# Nanobody substitutions against an Actinoplanes LysM protein

The target is a LysM peptidoglycan-binding domain-containing protein from Actinoplanes.

Target sequence: MKKGDTLTAIAKSQLGDGNRWPEIYLMNRGTIRNPNQIFPGQVLLLPPAQPTGPIPKLYTVKKGDTLSGIAKAKLGNANRWPEIFALNRDVITNPDRIITGQILVLPN

Starting nanobody, numbered sequentially along the chain: QVQLVESGGGSVQAGGSLRLSCAASGYTDSLKQMGWFRQAPGKEREGVAALLTFAGLGYYADSVKGRFTVSLDNAKNTVYLQMNSLKPEDTALYYCAAADKPTDNMYSARLYDYWGQGTQVTVSA

Predicted starting complex, target first:
Amino acid sequence: MKKGDTLTAIAKSQLGDGNRWPEIYLMNRGTIRNPNQIFPGQVLLLPPAQPTGPIPKLYTVKKGDTLSGIAKAKLGNANRWPEIFALNRDVITNPDRIITGQILVLPN
Amino acid sequence: QVQLVESGGGSVQAGGSLRLSCAASGYTDSLKQMGWFRQAPGKEREGVAALLTFAGLGYYADSVKGRFTVSLDNAKNTVYLQMNSLKPEDTALYYCAAADKPTDNMYSARLYDYWGQGTQVTVSA
Repeated sequence: MKKGDTLTAIAKSQLGDGNRWPEIYLMNRGTIRNPNQIFPGQVLLLPPAQPTGPIPKLYTVKKGDTLSGIAKAKLGNANRWPEIFALNRDVITNPDRIITGQILVLPN
Repeated sequence: QVQLVESGGGSVQAGGSLRLSCAASGYTDSLKQMGWFRQAPGKEREGVAALLTFAGLGYYADSVKGRFTVSLDNAKNTVYLQMNSLKPEDTALYYCAAADKPTDNMYSARLYDYWGQGTQVTVSA
């Protein structure tokens, strides 16, 4: 089962586009720690059904990652790490301490 | 407490542009969603744009889609509403609002916890 498969089904049925599952995840990441683990009866907040800008880009933190390393690898510039920190301030308290397995949103 | 202060309102001719600012202060780390609302004379307050602060995602009402853009400057704790191609129908008192968590209707004023005092936008024909 791929990451977000259950959220993909919800995005397809409720938003008309399964690829929008990252929007649902990000609205609910205070109560969803694993996008593949949605429980019966769990209340999910949904974005507006009409599409908006680009679909959010998600990244799963790997062992040994730093925000600057991720910025270099994914954004082409290690100095762009503050953009990653700013987008993930709800789940990152200390930018020098990110957790393996943690899912971050990246700037487009 | 959280305080929101709007600025950047003014008068402009139709077709013009204005950029509104909403500066947030106080305990702002908990603010997950910012919204822009407007109220024209004799009409109900309506939501026009919303922003998920932690993801940089903007959402827009149909009446302003393609003309308005919401953005965030995290260093200044300030949300902007860029309003282009303004029409006389956009004339209203514009309010910035904030919520501690995302809401299931981003355009519903009742779901926002904090409000600014408003800034007037007047668009003449």

All structures and binding outcomes here come from computation, and none has been measured.

## The CDR loops across the target surface

The first candidate combines L31I in CDR1, F54P in CDR2, and P102Y and D104S in CDR3. Predicted binding is improved. Where F54 lay against the target's L26 and D90, the proline meets L87, R89 and D90. S104 forms a hydrogen bond to the backbone of target L46, which the aspartate only brushed. Y102 keeps the proline's contact with target M27, and I31 lets go of a faint one with target R89. The new fit at 54 and the new hydrogen bond are both plausible contributors, but this candidate cannot separate them. All four substitutions enter the working design.

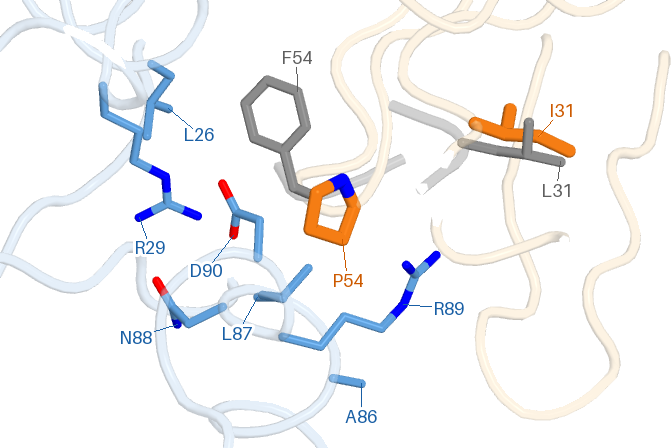
F54P and L31I near target L26, L87, R89 and D90, with old side chains in gray, new ones in orange and target residues in blue. The close-ups each come from a single predicted structure, whose polar contacts are dashed; the text goes by what most predictions agree on, which may be fewer bonds.

Y107I, in CDR3, brings a large predicted loss. The tyrosine only grazes target P48, yet with isoleucine the nanobody has no reliable placement on the target. So light a contact does not explain the result. The aromatic ring may instead support the shape of the loop.

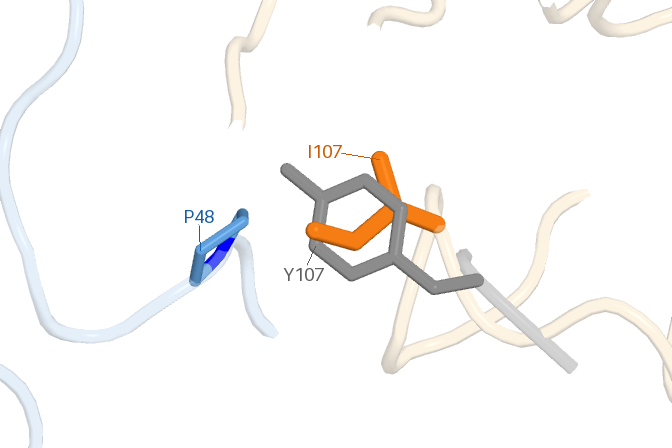
Y107I beside target P48.

Enlarging the ring at 102 with Y102W is predicted to be severely damaging. Tryptophan keeps the contact with target M27 and also reaches L45, so no missing contact accounts for the loss. The fused ring may be too bulky to sit there without disturbing its neighbors.

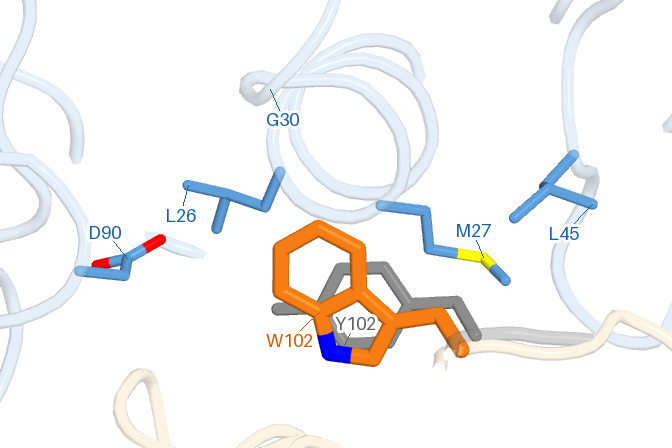
Y102W with target L26, M27 and L45.

## CDR2 around target E23, L26 and M27

With L52F, predicted binding is reduced. Both side chains rest against target M27, but the surroundings shift. The binder gains hydrogen bonds from Y60 to target T52 and from N74 to the backbone of target A86, and its Y102 reaches L45. Meanwhile, binder P54 parts from L87 and R89, and binder L57 from E23. The larger ring seems to displace CDR2, at a cost the new contacts do not repay.

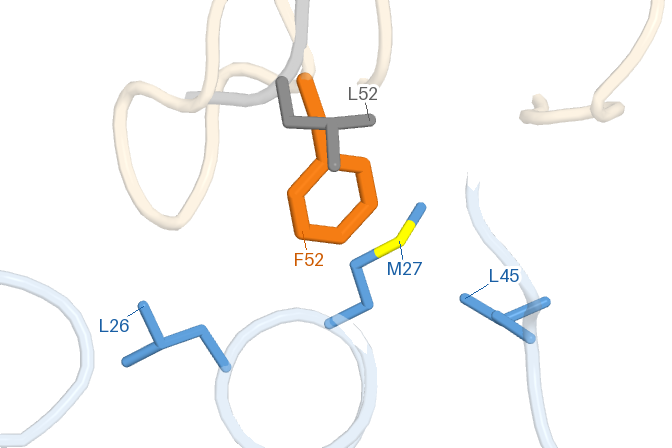
L52F with target L26, M27 and L45.

The same exchange further along the loop, L57F, also gives a predicted loss. Leucine fits among the target's E23, L26 and P56. Phenylalanine keeps E23 and P56 but trades L26 for the target's own P54 and I55, while binder A55 settles against target L26 and V105. Leucine's shape probably suits this spot better, even though the ring finds new partners.

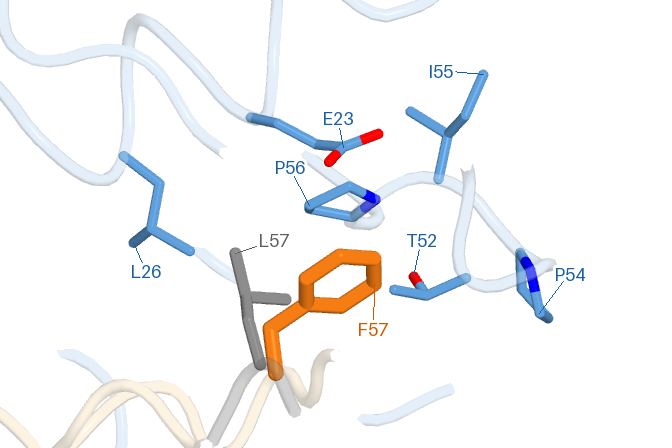
L57F among target E23, L26, P54, I55 and P56.

## CDR2 and CDR3 on either side of target M27

The next candidate carries D29S, P54Y, Y102P and M106L, and its predicted binding is sharply reduced. Y54 leaves the target's L87, R89 and D90 for L26, where it makes a backbone hydrogen bond. Target M27 loses much of its cover, since P102 only skims it and L106 retains just the P48 contact of the methionine. S29 stays as marginal to target R89 as the aspartate was. The hydrogen bonds from binder N74 to R89 and from binder S104 to L46 also disappear. Exposing M27 is a plausible cost, though no single substitution can be blamed.

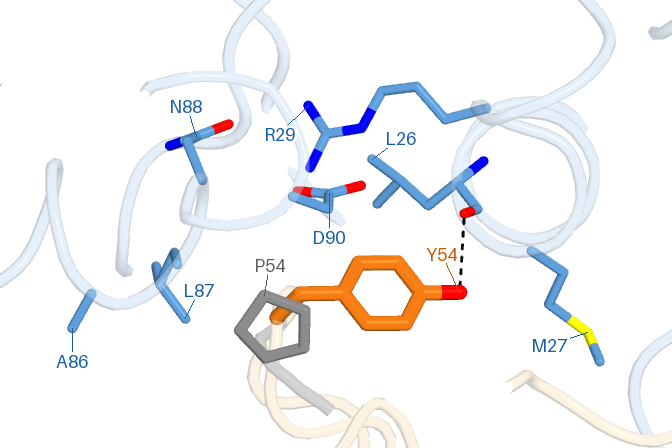
P54Y with target L26, M27, L87 and D90.

Together, P54Y, A55F, G58A and T103Y are predicted to be damaging. Y54 holds only target D90, while F55 makes firmer contact with L26 than alanine did. A58 lacks the glycine's backbone hydrogen bond to target T52, and Y103, like the threonine, hardly engages the target. Binder L57 also loses E23, and binder N74 loses A86 and R89. The added bulk may collectively unseat CDR2.

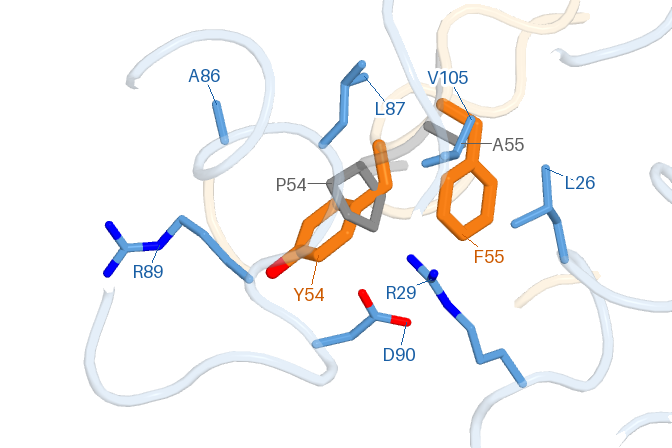
P54Y and A55F near target L26, L87, R89 and D90.

## The edges of target segment 45–56

Placing a positive charge in CDR3 with Y107K leads to a large predicted loss. The tyrosine's light touch on target P48 gives way to a complex that cannot be modelled with confidence. Lysine is long and flexible, and isoleucine is branched and hydrophobic, but neither is aromatic. That shared lack suggests the ring matters.

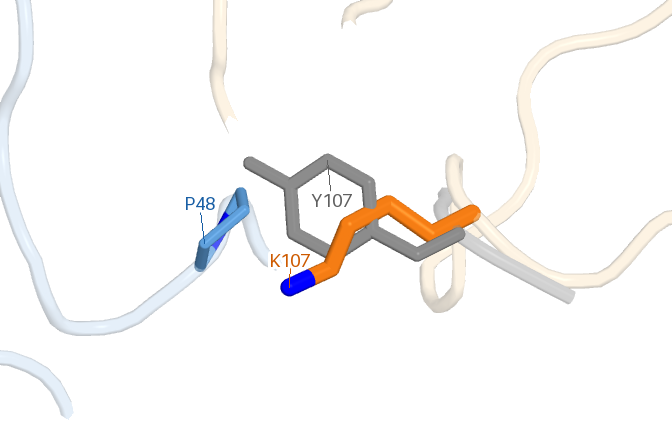
Y107K next to target P48.

L57T is predicted to be highly damaging, and no dependable binding arrangement emerges. Threonine is shorter and more polar than leucine, so it probably cannot fill the space among target E23, L26 and P56. Taken with L57F, this points to a need for a hydrophobic side chain of about leucine's size.

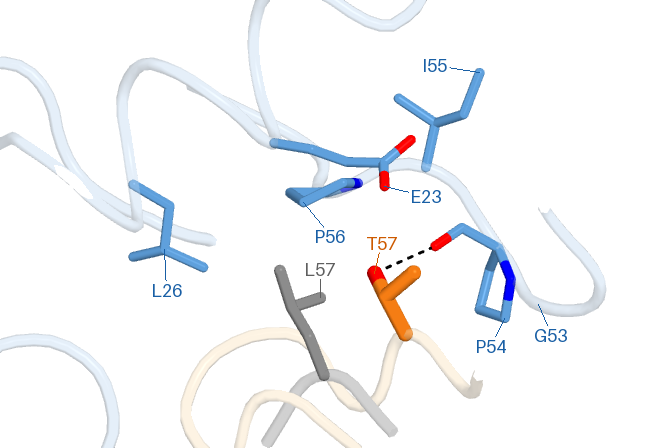
L57T among target E23, L26 and P56.

Predicted binding is greatly reduced by S104I, which leaves the nanobody's position uncertain. Serine hydrogen-bonds to the backbone of target L46. Isoleucine has no hydroxyl and takes more room, so it likely removes that bond and crowds the backbone as well. Even beside the target's leucines, this position appears to suit a small polar group.

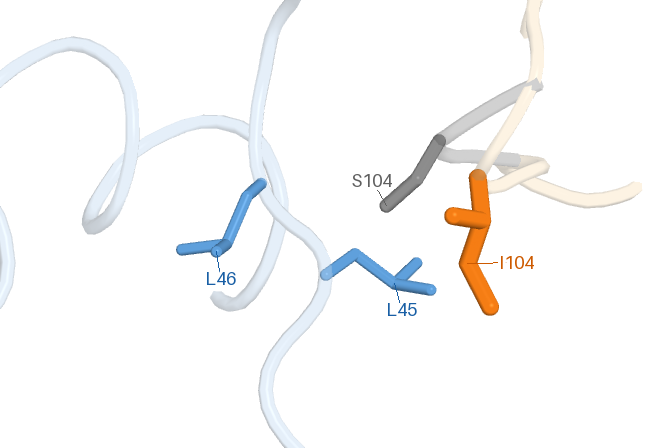
S104I, superimposed on the working design's complex, beside target L45 and L46.

A candidate with L57V, Y59E, T103V and S104Y shows a large predicted loss and no trustworthy docking. Valine shortens the side chain at 57, tyrosine replaces the small hydrogen-bonding serine at 104, and T103V alters a position with little target contact. Y59E removes a ring that lies against target P47 and P48 and hydrogen-bonds to E23. A glutamate there could repel E23, but the individual effects cannot be untangled.

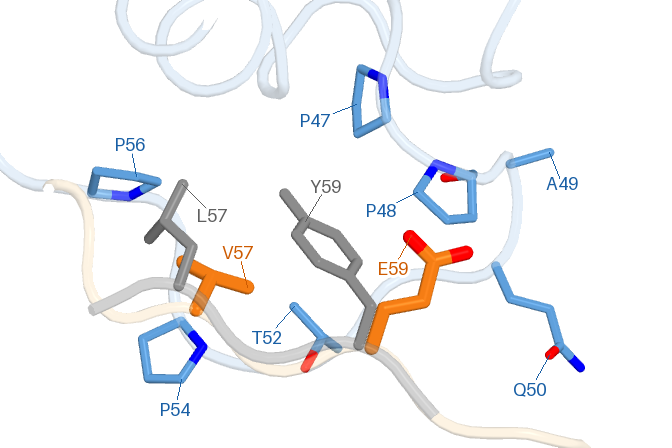
Y59E and L57V, overlaid on the working design's complex, near target P47, P48, T52 and P56.

## CDR3 rings near target P48 and M27

Y107F is predicted to be tolerated, with about the same outcome as tyrosine, and the working design keeps Y107. Phenylalanine has no persistent target contact, not even the faint one with P48. The hydroxyl therefore looks dispensable. Set against isoleucine and lysine, this supports the idea that an aromatic ring at 107 serves the nanobody's own structure.

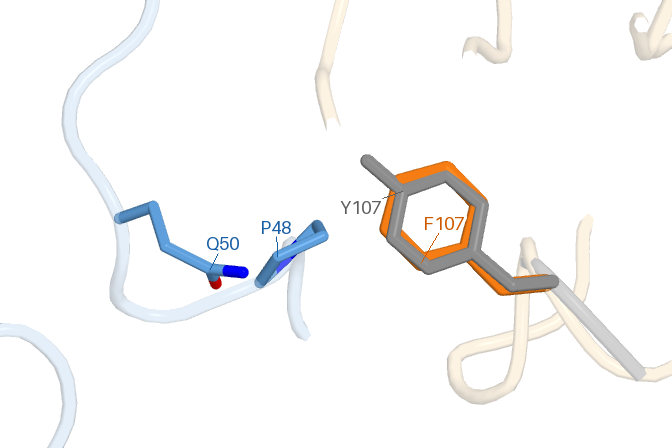
Y107F with target P48 and Q50.

Y102H leaves predicted binding essentially unchanged. Histidine maintains the contact with target M27 and adds a hydrogen bond to its backbone, while binder D29 forms a salt bridge with target R89. These polar additions bring no net benefit, perhaps because the groups give up favorable contacts with water. A single ring seems to fit here where tryptophan does not. Y102 stays.

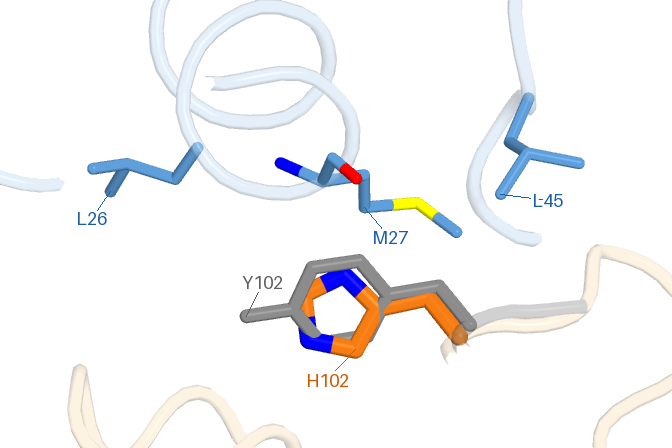
Y102H with target L26, M27 and L45.

## From target T52 to the L87–D90 patch

G58N, in CDR2, is predicted to be advantageous and is carried into the working design. Asparagine preserves the glycine's backbone hydrogen bond to target T52. Elsewhere, binder A55 closes against target L26, while framework N74 gives up A86 and its hydrogen bond to R89. These contacts do not clearly explain the gain. Asparagine can adopt some backbone shapes otherwise typical of glycine while being less flexible, so it may steady the loop.

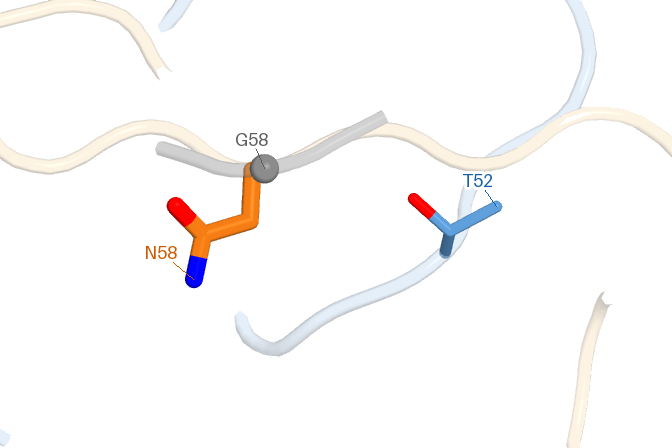
G58N beside target T52.

Introducing P54M, A55E, L57N and M106L together produces a large predicted loss, with no well-defined complex. Charged or polar groups replace the binder's A55 and L57, both of which rest against target L26. The proline facing L87, R89 and D90 becomes a flexible methionine, and the methionine spanning M27 and P48 is shortened. Weaker hydrophobic packing is a reasonable explanation for the set as a whole.

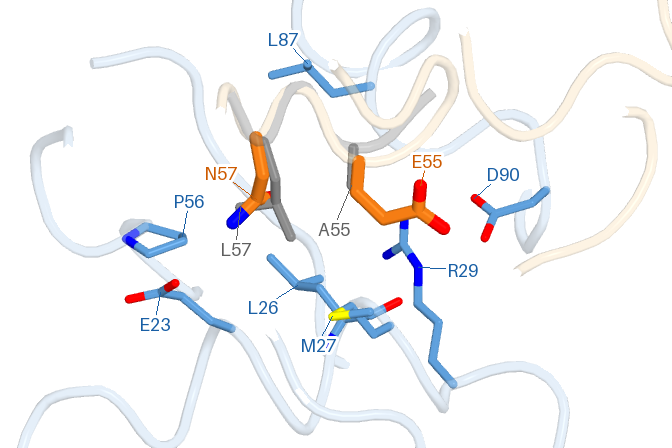
A55E and L57N, superimposed on the working design's complex, near target E23, L26, M27 and P56.

For A55L, Y102D, S104Y and Y107F, predicted binding is again strongly reduced, and the placement is unresolved. Leucine adds bulk against target L26, aspartate puts a charge against the nonpolar side chain of M27, and tyrosine displaces the serine that bonds to L46. Y107F was tolerated alone, so suspicion falls on the other substitutions, without singling one out.

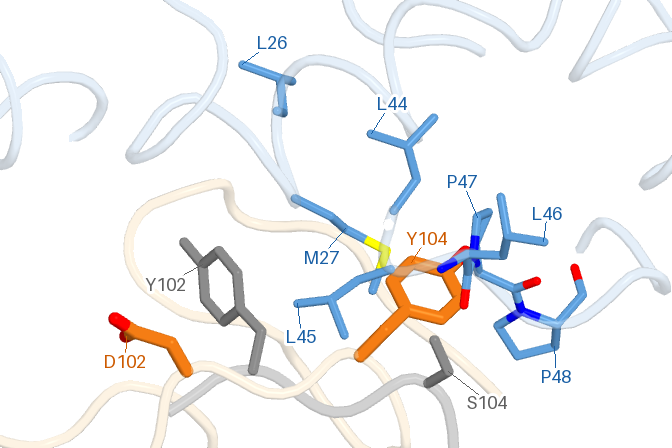
S104Y and Y102D, overlaid on the working design's complex, near target M27, L45 and L46.

Restoring the starting residue with P54F is predicted to be damaging. Phenylalanine touches target R89 and D90 but misses L87, which proline reaches. This isolated reversal favors proline in the current design and suggests that F54P contributed to the first candidate's predicted gain.

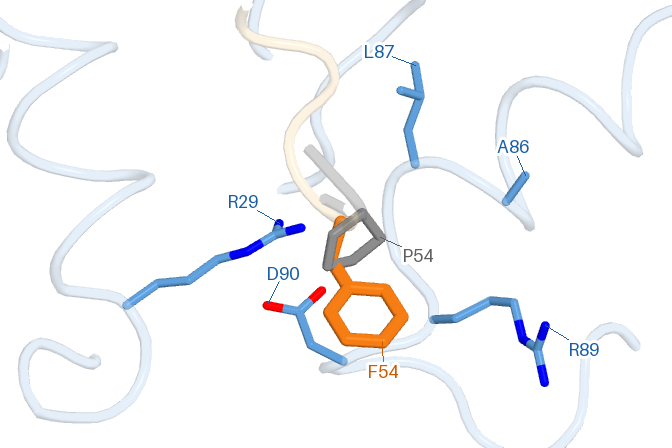
P54F with target L87, R89 and D90.

A55H gives a predicted loss. Histidine keeps the alanine's contact with target L26 and adds a hydrogen bond to its backbone, so the contacts alone do not explain the outcome. The site may favor a small residue, which would fit the combined candidates carrying phenylalanine, glutamate or leucine here.

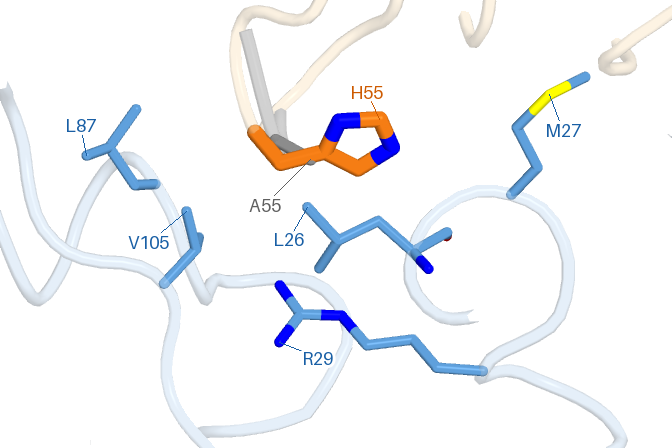
A55H with target L26, M27, L87 and V105.

With P54I, predicted binding is heavily reduced. Like phenylalanine, isoleucine retains target R89 and D90 but loses L87, and this time binder L57 also separates from L26. Hydrophobicity alone is evidently insufficient. Proline's compact ring and constrained backbone may hold CDR2 in a shape that reaches both target leucines.

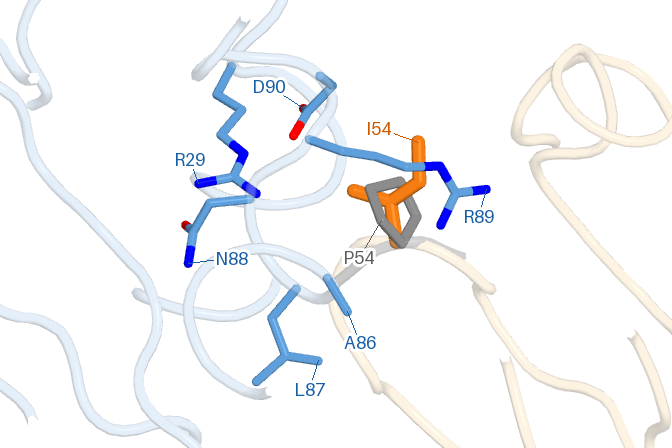
P54I with target L87, R89 and D90.

## What the target wants from a binder

The best design overall carries L31I, F54P, G58N, P102Y and D104S. Its predicted binding is greatly improved over the start, and its modelled interface is moderately confident.

Final sequence: QVQLVESGGGSVQAGGSLRLSCAASGYTDSIKQMGWFRQAPGKEREGVAALLTPAGLNYYADSVKGRFTVSLDNAKNTVYLQMNSLKPEDTALYYCAAADKYTSNMYSARLYDYWGQGTQVTVSA

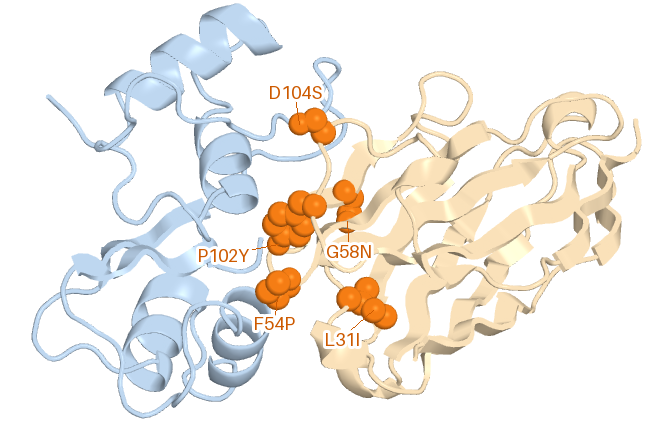
The whole final complex, with the target in pale blue, the nanobody in pale orange and side chains that differ from the start as orange spheres.

The predictions favor a compact, largely nonpolar CDR2 surface. On the binder, that means leucine at 52 against target M27, proline at 54 against L87, R89 and D90, alanine at 55 against L26, and leucine at 57 among E23, L26 and P56. Asparagine is preferred to glycine at 58, whose backbone bonds to target T52. Binder Y59 bonds to E23 and covers P47 and P48, though it was never changed alone. In the final model, framework Y60 and K65 also meet target T52, and K65 bonds to the backbone of P51.

In CDR3, the predictions favor tyrosine or histidine at 102 against target M27, serine at 104 for the L46 backbone, and tyrosine or phenylalanine at 107. Binder M106 spans M27 and P48, but it too was changed only in combinations.

The substitutions to avoid, by these predictions, are larger rings at 52, 55, 57 and 102, a short polar residue at 57, a bulky one at 104, and loss of the proline at 54 or the aromatic ring at 107. Extra contacts and hydrogen bonds often bring no predicted gain, and preserving the fit of the loops appears to matter more.